The starting design was a nanobody modelled with its CDR2 loop against a largely hydrophobic face of a nuclear transport factor 2 family protein from Novosphingobium. All structures and effects on binding were computed, not measured.

Target sequence: MKGLPMRVSPWFGAVAAVAMATSALAQEDPKALFQSRYDTFRSAMAAQDQAAVSAIMAPGYTMTDIQGEVRDASAVAAMMQRMPGAMGRDAKTTVLEAAVTGDTAAVKQQLSAKATRPGPDGNEMTMEFEVTSNDTWVKNGDAWQLKATVQKEVIVKRDGEVFFKQSN

Starting binder sequence: DVQLVESGGGLVQPGGSLRLSCAASESISSWLPSAWYRQGPGEQRELVAVIIFGVLKFYADSVKGRFTISRDNAKNMVYLLMSNLRPEDTAVYYCNRGGDEPWGQGTQVTVSS

The two are predicted to dock like this:
């Protein structure tokens, strides 16, 4: 009976070490952590899954828009239901900065979206939206929930040129 | 061949209110932006307010907190509710689909004591 010795090769150890190092880096990289949370949030919005959107929001969630108006979670959800599906398909959120302190996190993020329609001359018109916000996340059990959004800059472009801009 | 008709302007005292209306000969539900502009005496035409997708509203700094843009797709109307009016709001007001031709004749708003 020819038995081949089954030893864990150095290659299995190296692969495991790389996988563990990659997992540890992702767990210790708050930008990657919150990028995944925003990707989940964007997917729920694109699917028009209001329950999933609301579940990501912490109790007492508020959004302060660039004009200073404060909205609760139900008002934000209602606004999202009125948005055209094109905004959901092409919208993305990019985490720019993230810092965790205990059970809270300060995250700077940028929402970008664009929409295109026929113009008056048959040429297309493209509107692009870039909204930069400071977000507060809180940890509830094992899950992070979005507690607050404060918009800091809105840039709207028409065909690549600034159409509207406001910063706070 | 798109026709735009602004209405609702007039003479008003400082602190007063007006509601401007805009009618278009085409369906406004296809407009990406719907906007109000104004042109004061000797001034360039400037963006005052915009509503995008009928949802996202943005205002010039000079009018935010006092003016409200809205769009009613069923009535095919764009509105500008102006409150706490000031003499510097005196202008001809125009609605538009984001700065493109054509332009309407506008509606005059005059704020004076």
């Amino acid at each position: 009976m020819k038995g081949l010795p089954m030893r864990v090769s150095p290659w299995f150890g190296a692969v495991a070490a790389v996988a563990m190092a990659t997992s540890a880096l992702a767990q210790e990289d708050p930008k990657a952590l919150f990028q995944s949370r925003y990707d989940t949030f964007r997917s729920a919005m694109a699917a028009q899954d209001q329950a999933a959107v609301s579940a990501i929001m912490a109790p007492g969630y508020t959004m302060t828009d660039i004009q200073g108006e404060v909205r609760d979670a139900s008002a934000v959800a209602a606004m999202m239901q009125r948005m055209p599906g094109a905004m959901g398909r092409d919208a993305k959120t990019t985490v720019l900065e993230a810092a965790v302190t205990g059970d809270t996190a300060a995250v700077k993020q940028q929402l970008s979206a664009k929409a295109t329609r026929p113009g008056p001359d048959g040429n297309e018109m493209t509107m692009e939206f870039e909204v930069t916000s400071n977000d507060t996340w809180v940890k509830n059990g094992d899950a992070w929930q979005l507690k607050a959004t404060v918009q800091k800059e809105v840039i709207v472009k028409r065909d690549g040129e600034v159409f509207f801009k406001q910063s706070n | 061949d798109v026709q735009l008709v602004e209405s609702g302007g007039g003479l008003v005292q400082p602190g007063g209110s007006l509601r401007l209306s805009c009618a278009a000969s085409e369906s406004i539900s296809s407009w990406l932006p719907s906007a109000w502009y104004r042109q004061g005496p000797g001034e360039q035409r400037e963006l005052v307010a915009v509503i995008i997708f009928g949802v996202l509203k943005f205002y010039a700094d000079s009018v935010k907190g006092r003016f409200t843009i809205s769009r009613d797709n069923a009535k095919n109307m764009v509105y500008l509710l102006m409150s706490n009016l000031r003499p510097e709001d005196t202008a001809v007001y125009y609605c538009n689909r984001g700065g493109d031709e054509p332009w309407g004749q506008g509606t005059q708003v005059t704020v004076s004591s």

Numbering runs sequentially along each chain rather than by an antibody scheme, and residues belong to the binder unless marked as the target's. In CDR2, I52, F53, V55 and L56 covered a patch around target M83, M87 and F129, while F58 lay against target I66, V154 and F164. CDR1 reached target M127, and D100 in CDR3 formed a salt bridge with target R158.

In trial 1, with S30Y+F53P included, the binder was predicted to track the starting design closely. Proline gave up the ring's contacts with target P84, M87, A115 and F129, and Y30 in CDR1 only grazed target P84. The binder shifted, bringing W31 onto target A115 and M127, which may have compensated. The starting sequence remained the working design.

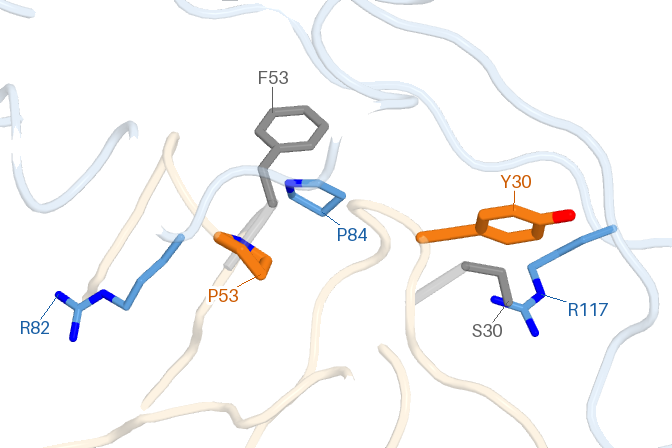
S30Y+F53P near target R82, P84 and R117, with the old binder laid onto the new pose, old side chains gray, new ones orange and target residues blue. Only one of the repeated predictions is pictured each time, with dashes for its possible hydrogen bonds; only those that persist from model to model count as bonds in the text.

Trial 2, S30Y+L56P, counted as a large loss for predicted binding. L56 had contacted target M83 and F129, but the variant could not be placed reliably. Since S30Y had been tolerated in trial 1, the likelier cause was proline restricting the CDR2 backbone at position 56.

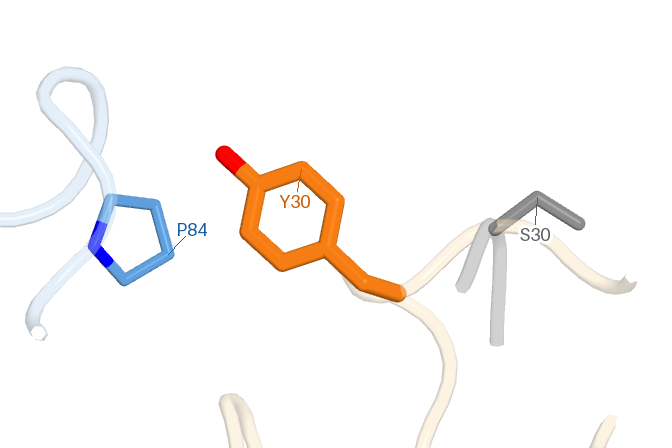
S30Y near target P84, with the variant laid onto the earlier design's pose.

Predicted binding after F58Y+D100V, in trial 3, was stronger. Y58 kept target I66 and F164 and exchanged target V154 for Q67, a polar neighbour plausibly suited to a hydroxyl-bearing ring. V100 rested against target R158 in place of the salt bridge. The pose also moved, with W31 taking over target A115 and R117 from L32. Neither replacement could be credited alone, and both entered the working design.

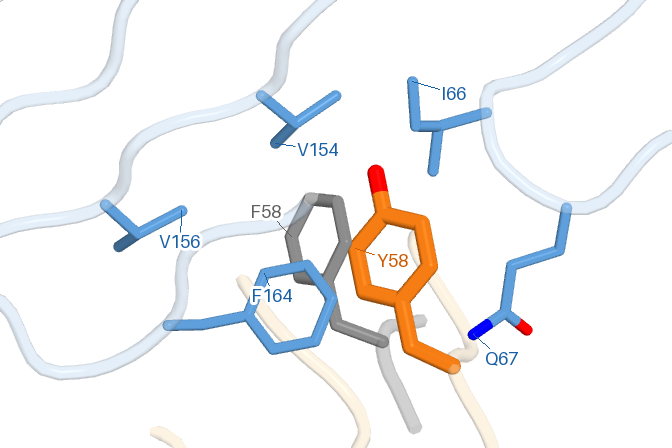
F58Y among target I66, Q67, V154 and F164.

With F53R+Y58Q, in trial 4, the binder was expected to fall far below the working design. No dependable pose emerged. F53 had occupied the patch of target M83, P84, M87, M127 and F129, and Y58 had met target I66 and F164, so charged or polar side chains probably suited these greasy surfaces poorly.

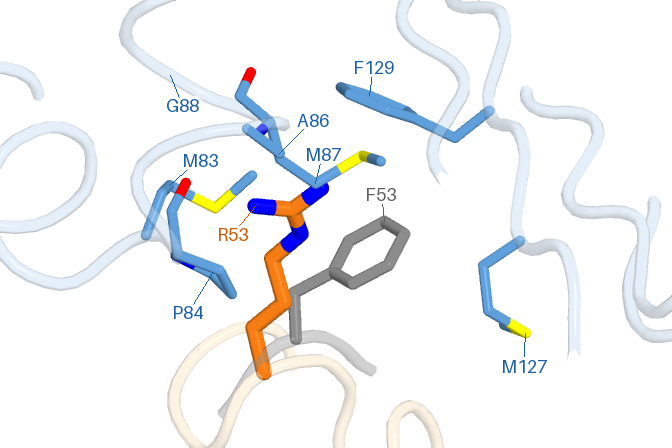
F53R, laid onto the earlier design's pose, near target M83, P84, M87, M127 and F129.

Trial 5, F53V+V100W, was a loss for modelled binding. The smaller V53 retained target P84 and M87 but no longer reached target M83, M127 or F129. W100 added target P120 and M125, which apparently did not offset the thinner packing, although tryptophan may have carried its own cost.

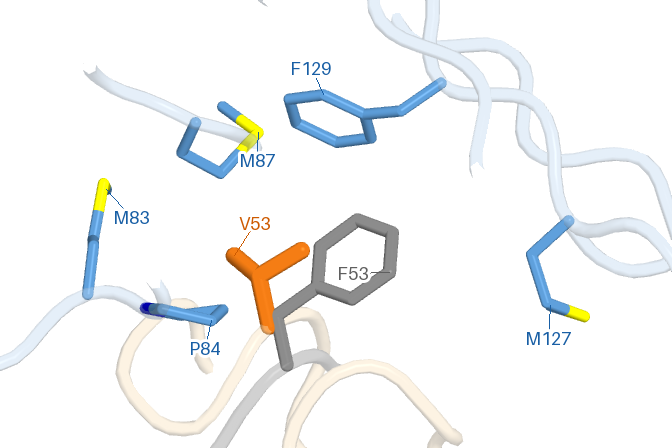
F53V beside target M83, P84, M87, M127 and F129.

Computed binding after V55M+Y58V, in trial 6, was far weaker. M55 traded target M83 for M79, and V58 lost target I66. As the binder shifted, V50 and I52 also left target F163, suggesting that the pair loosened hydrophobic packing across CDR2.

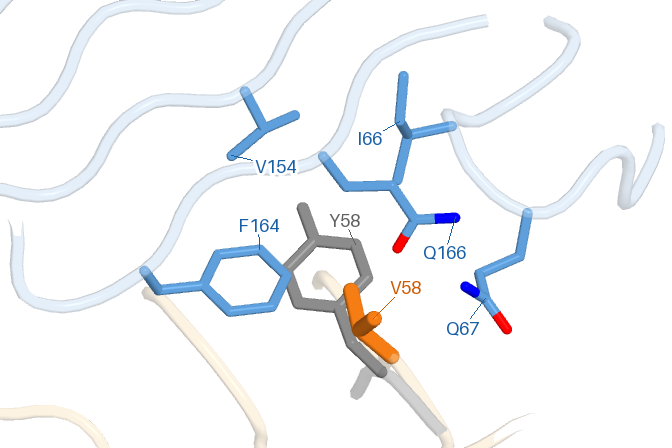
Y58V beside target I66, Q67, V154 and F164.

Carrying G54D+Y58S, the binder in trial 7 was predicted to underperform the working design by a wide margin. D54, like the glycine before it, only brushed target R82. S58 hydrogen-bonded to target Q67 and Q166 but lost target I66, while V50 and I52 again left target F163. The new polar bonds seemed a poor exchange for that packing.

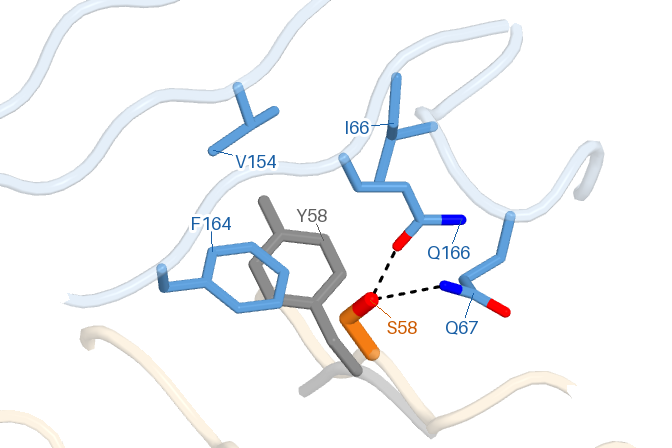
Y58S with target I66, Q67, F164 and Q166.

Trial 8, S30G+Y58H+G99N, amounted to a major setback for predicted binding. Positions 30 and 99 made little contact before or after. H58 kept target Q67 and F164 and hydrogen-bonded to target Q166, but missed target I66. A smaller, more polar ring may have been inadequate, though adding and removing glycines could also have altered the loops.

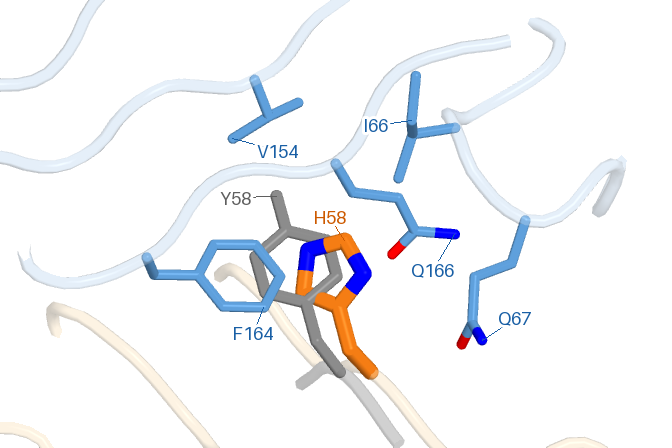
Y58H with target I66, Q67, F164 and Q166.

Modelled binding after I52L+F53W, in trial 9, was stronger. W53 met the same target residues as phenylalanine, and its larger ring may have covered that methionine-rich patch more fully. L52 kept target V156 and F163 but released target F164. Nearby, W31 gained a hydrogen bond to the backbone of target M125. Both replacements joined the working design.

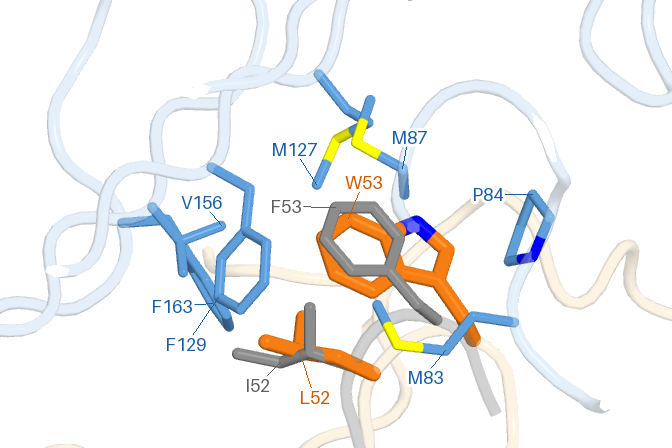
I52L+F53W among target M83, M87, M127, F129, V156 and F163.

With K57D+Y58G+R97I, in trial 10, the binder was expected to underperform the working design. Glycine removed the ring that had lain against target I66, Q67, V154 and F164. D57 made a backbone hydrogen bond to target Q67 but brought its negative charge close to target D65. Either effect could have outweighed the packing of I97 against target P120 in the shifted pose.

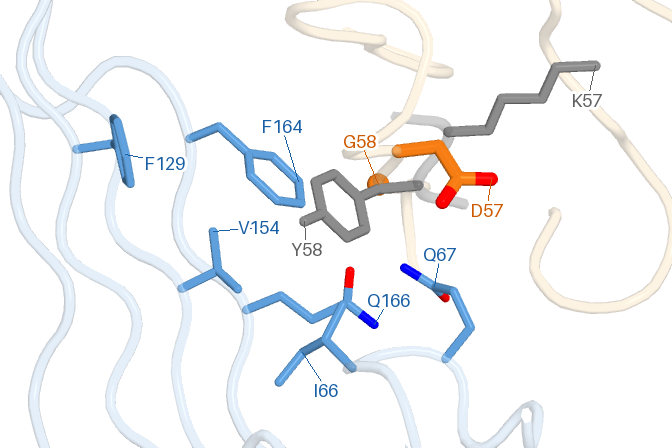
K57D+Y58G near target I66, Q67, V154 and F164.

Trial 11, L32N+L56F+G98S, counted as a heavy loss for computed binding. F56 added target M79 and M83, and S98 added target M125. However, the polar N32 gave up leucine's packing against target P120 and M125, and W31 left target P84, M87 and A115. Disruption of CDR1 plausibly outweighed the gains.

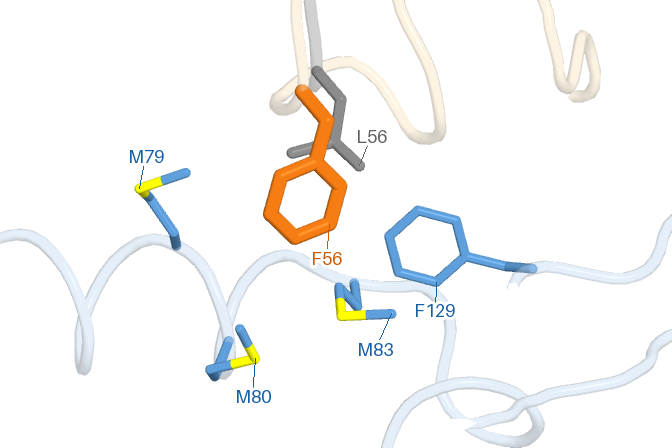
L56F beside target M79, M80, M83 and F129.

Predicted binding after L56I+Y58L, in trial 12, was about the same. I56 contacted target M83 instead of F129. L58 held target Q67 and F164 while losing target I66 and V154, suggesting that a sizeable nonpolar side chain could stand in for the ring without reaching target I66. The pair was not retained.

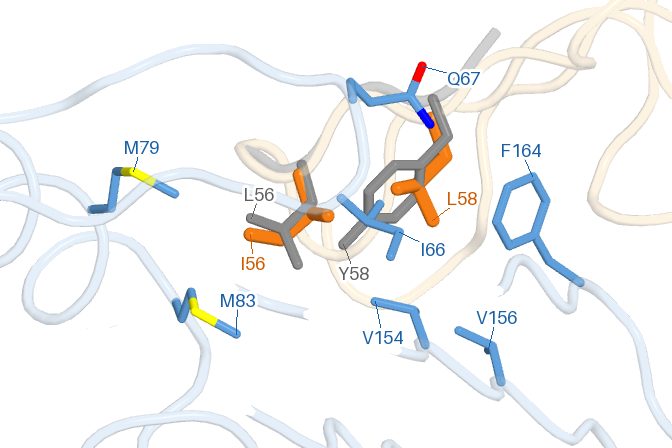
L56I+Y58L near target I66, Q67, M83, V154 and F164.

With L32W+L56V included, the binder in trial 13 was predicted to stay close to the working design. W32 preserved leucine's contacts with target P120 and M125 and added target G119, while V56 moved from target F129 to M83. Both sites appeared to accept some variation in hydrophobic shape, and the working design stood.

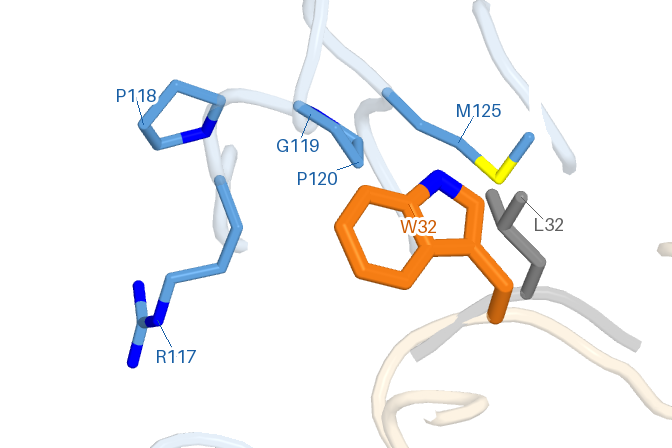
L32W beside target R117, G119, P120 and M125.

Trial 14, S29D+P33A+W53F, was roughly neutral for modelled binding and was not adopted. Position 29 stayed off the interface, A33 lost target M127, and F53 lost target M83. L32 moved onto target A115, R117 and M127 as W31 withdrew from target P84, M87 and A115, so CDR1 may have compensated by repacking.

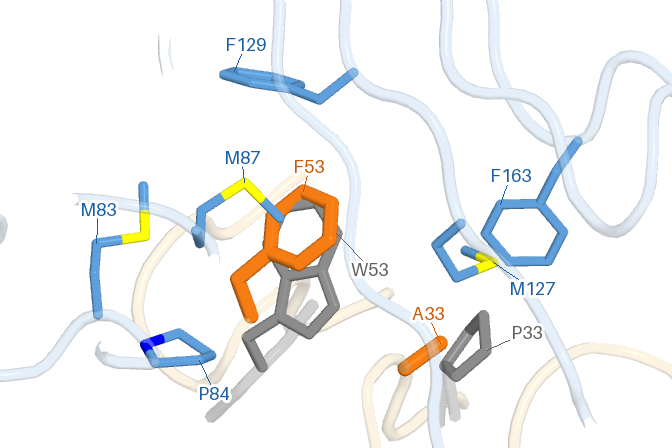
P33A+W53F with target M83, M87, M127, F129 and F163.

Computed binding after S30D+L52I+K57P, in trial 15, was weaker. I52 contacted target F129 and F164 in place of target V156 and F163, D30 met target P84, and P57 remained peripheral. W31 lost its hydrogen bond to target M125, and W53 left target M127. Isoleucine had served at position 52 earlier, and the contacts did not single out a cause.

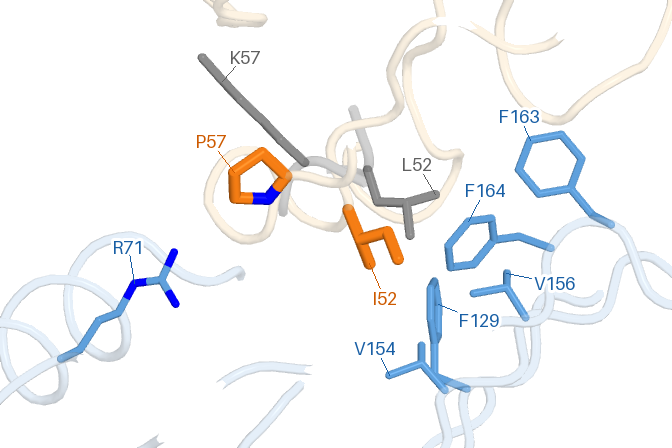
L52I+K57P near target R71, F129, V156, F163 and F164.

Carrying P33I+L52R+Y59M, the binder in trial 16 was expected to fall well short of the working design, a large loss. It had no trustworthy pose. L52 had faced target V156 and F163, and P33 target M127 and F163, so burying an arginine or reshaping CDR1 could each have been responsible.

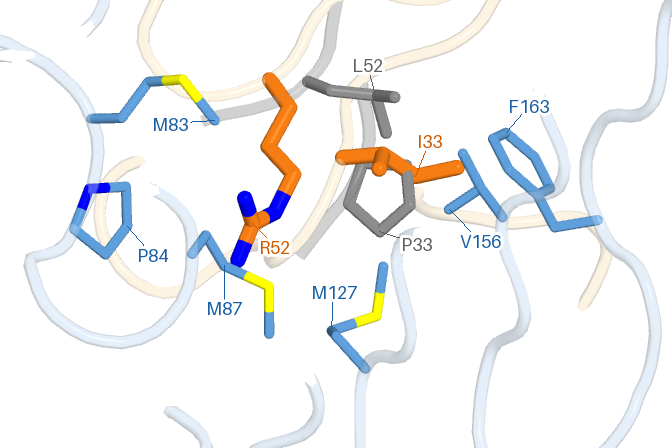
P33I+L52R, laid onto the earlier design's pose, near target M127, V156 and F163.

Trial 17, L52V+V100D+E101D, was a gain for predicted binding. D101 formed a salt bridge with target R158, whereas the longer E101 had made no stable contact, and position 100 disengaged. V52 kept target V156 and released target F163, which A35 now contacted. Better charge placement and local repacking may both have contributed. All three replacements entered the working design.

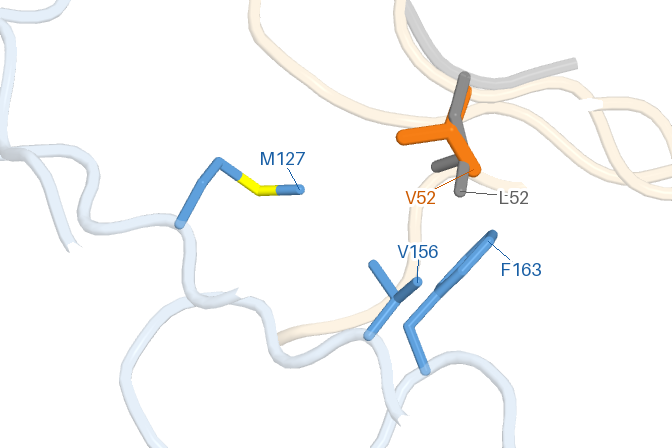
L52V beside target M127, V156 and F163.

Modelled binding after L32H+Y58R+G98A, in trial 18, was far weaker. R58 retained only target F164, losing target I66, Q67 and V154. H32 exchanged target R158 for G119 and P120, and A98 kept the backbone hydrogen bond to target R158. The binder shifted and V52 left target V156, consistent with a poor fit for charge at position 58, though that replacement was not isolated.

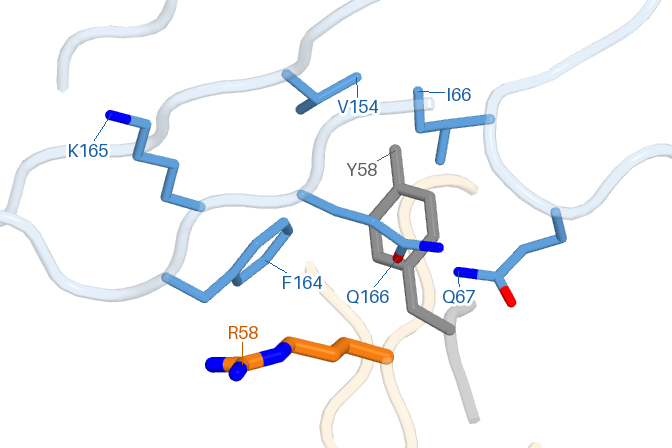
Y58R with target I66, Q67, V154 and F164.

The best design came from trial 17 and was predicted to bind far better than the start. It carried I52V+F53W+F58Y+E101D, position 100 having returned to aspartate.

Final binder sequence: DVQLVESGGGLVQPGGSLRLSCAASESISSWLPSAWYRQGPGEQRELVAVIVWGVLKYYADSVKGRFTISRDNAKNMVYLLMSNLRPEDTAVYYCNRGGDDPWGQGTQVTVSS

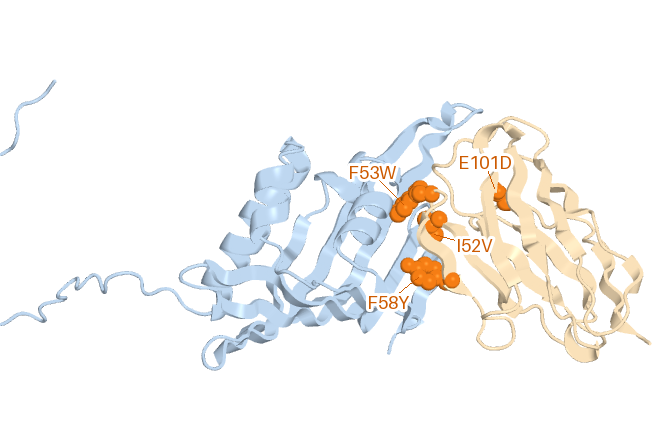
The final complex, with the target pale blue, the binder pale orange and side chains that differ from the start as orange spheres.

Overall, the predictions favored broad hydrophobic coverage by CDR2, although replacements always came in groups and individual preferences remained inferences. The favored arrangement placed a large aromatic at position 53 against target M83, M87, M127 and F129, and an aliphatic side chain at position 52 against target V156. Position 58 did best with tyrosine beside target I66, Q67 and F164, with leucine tolerated, while position 56 accepted leucine, isoleucine or valine.

Around that core, the predictions favored W31 and a hydrophobic residue at position 32 near target M125, and an aspartate at position 101 paired with target R158. They disfavored combinations that put arginine at positions 52, 53 or 58, small or strongly polar residues at 58, polar residues at 32, or proline at 56 or 57. Added hydrogen bonds did not reliably compensate for lost hydrophobic packing.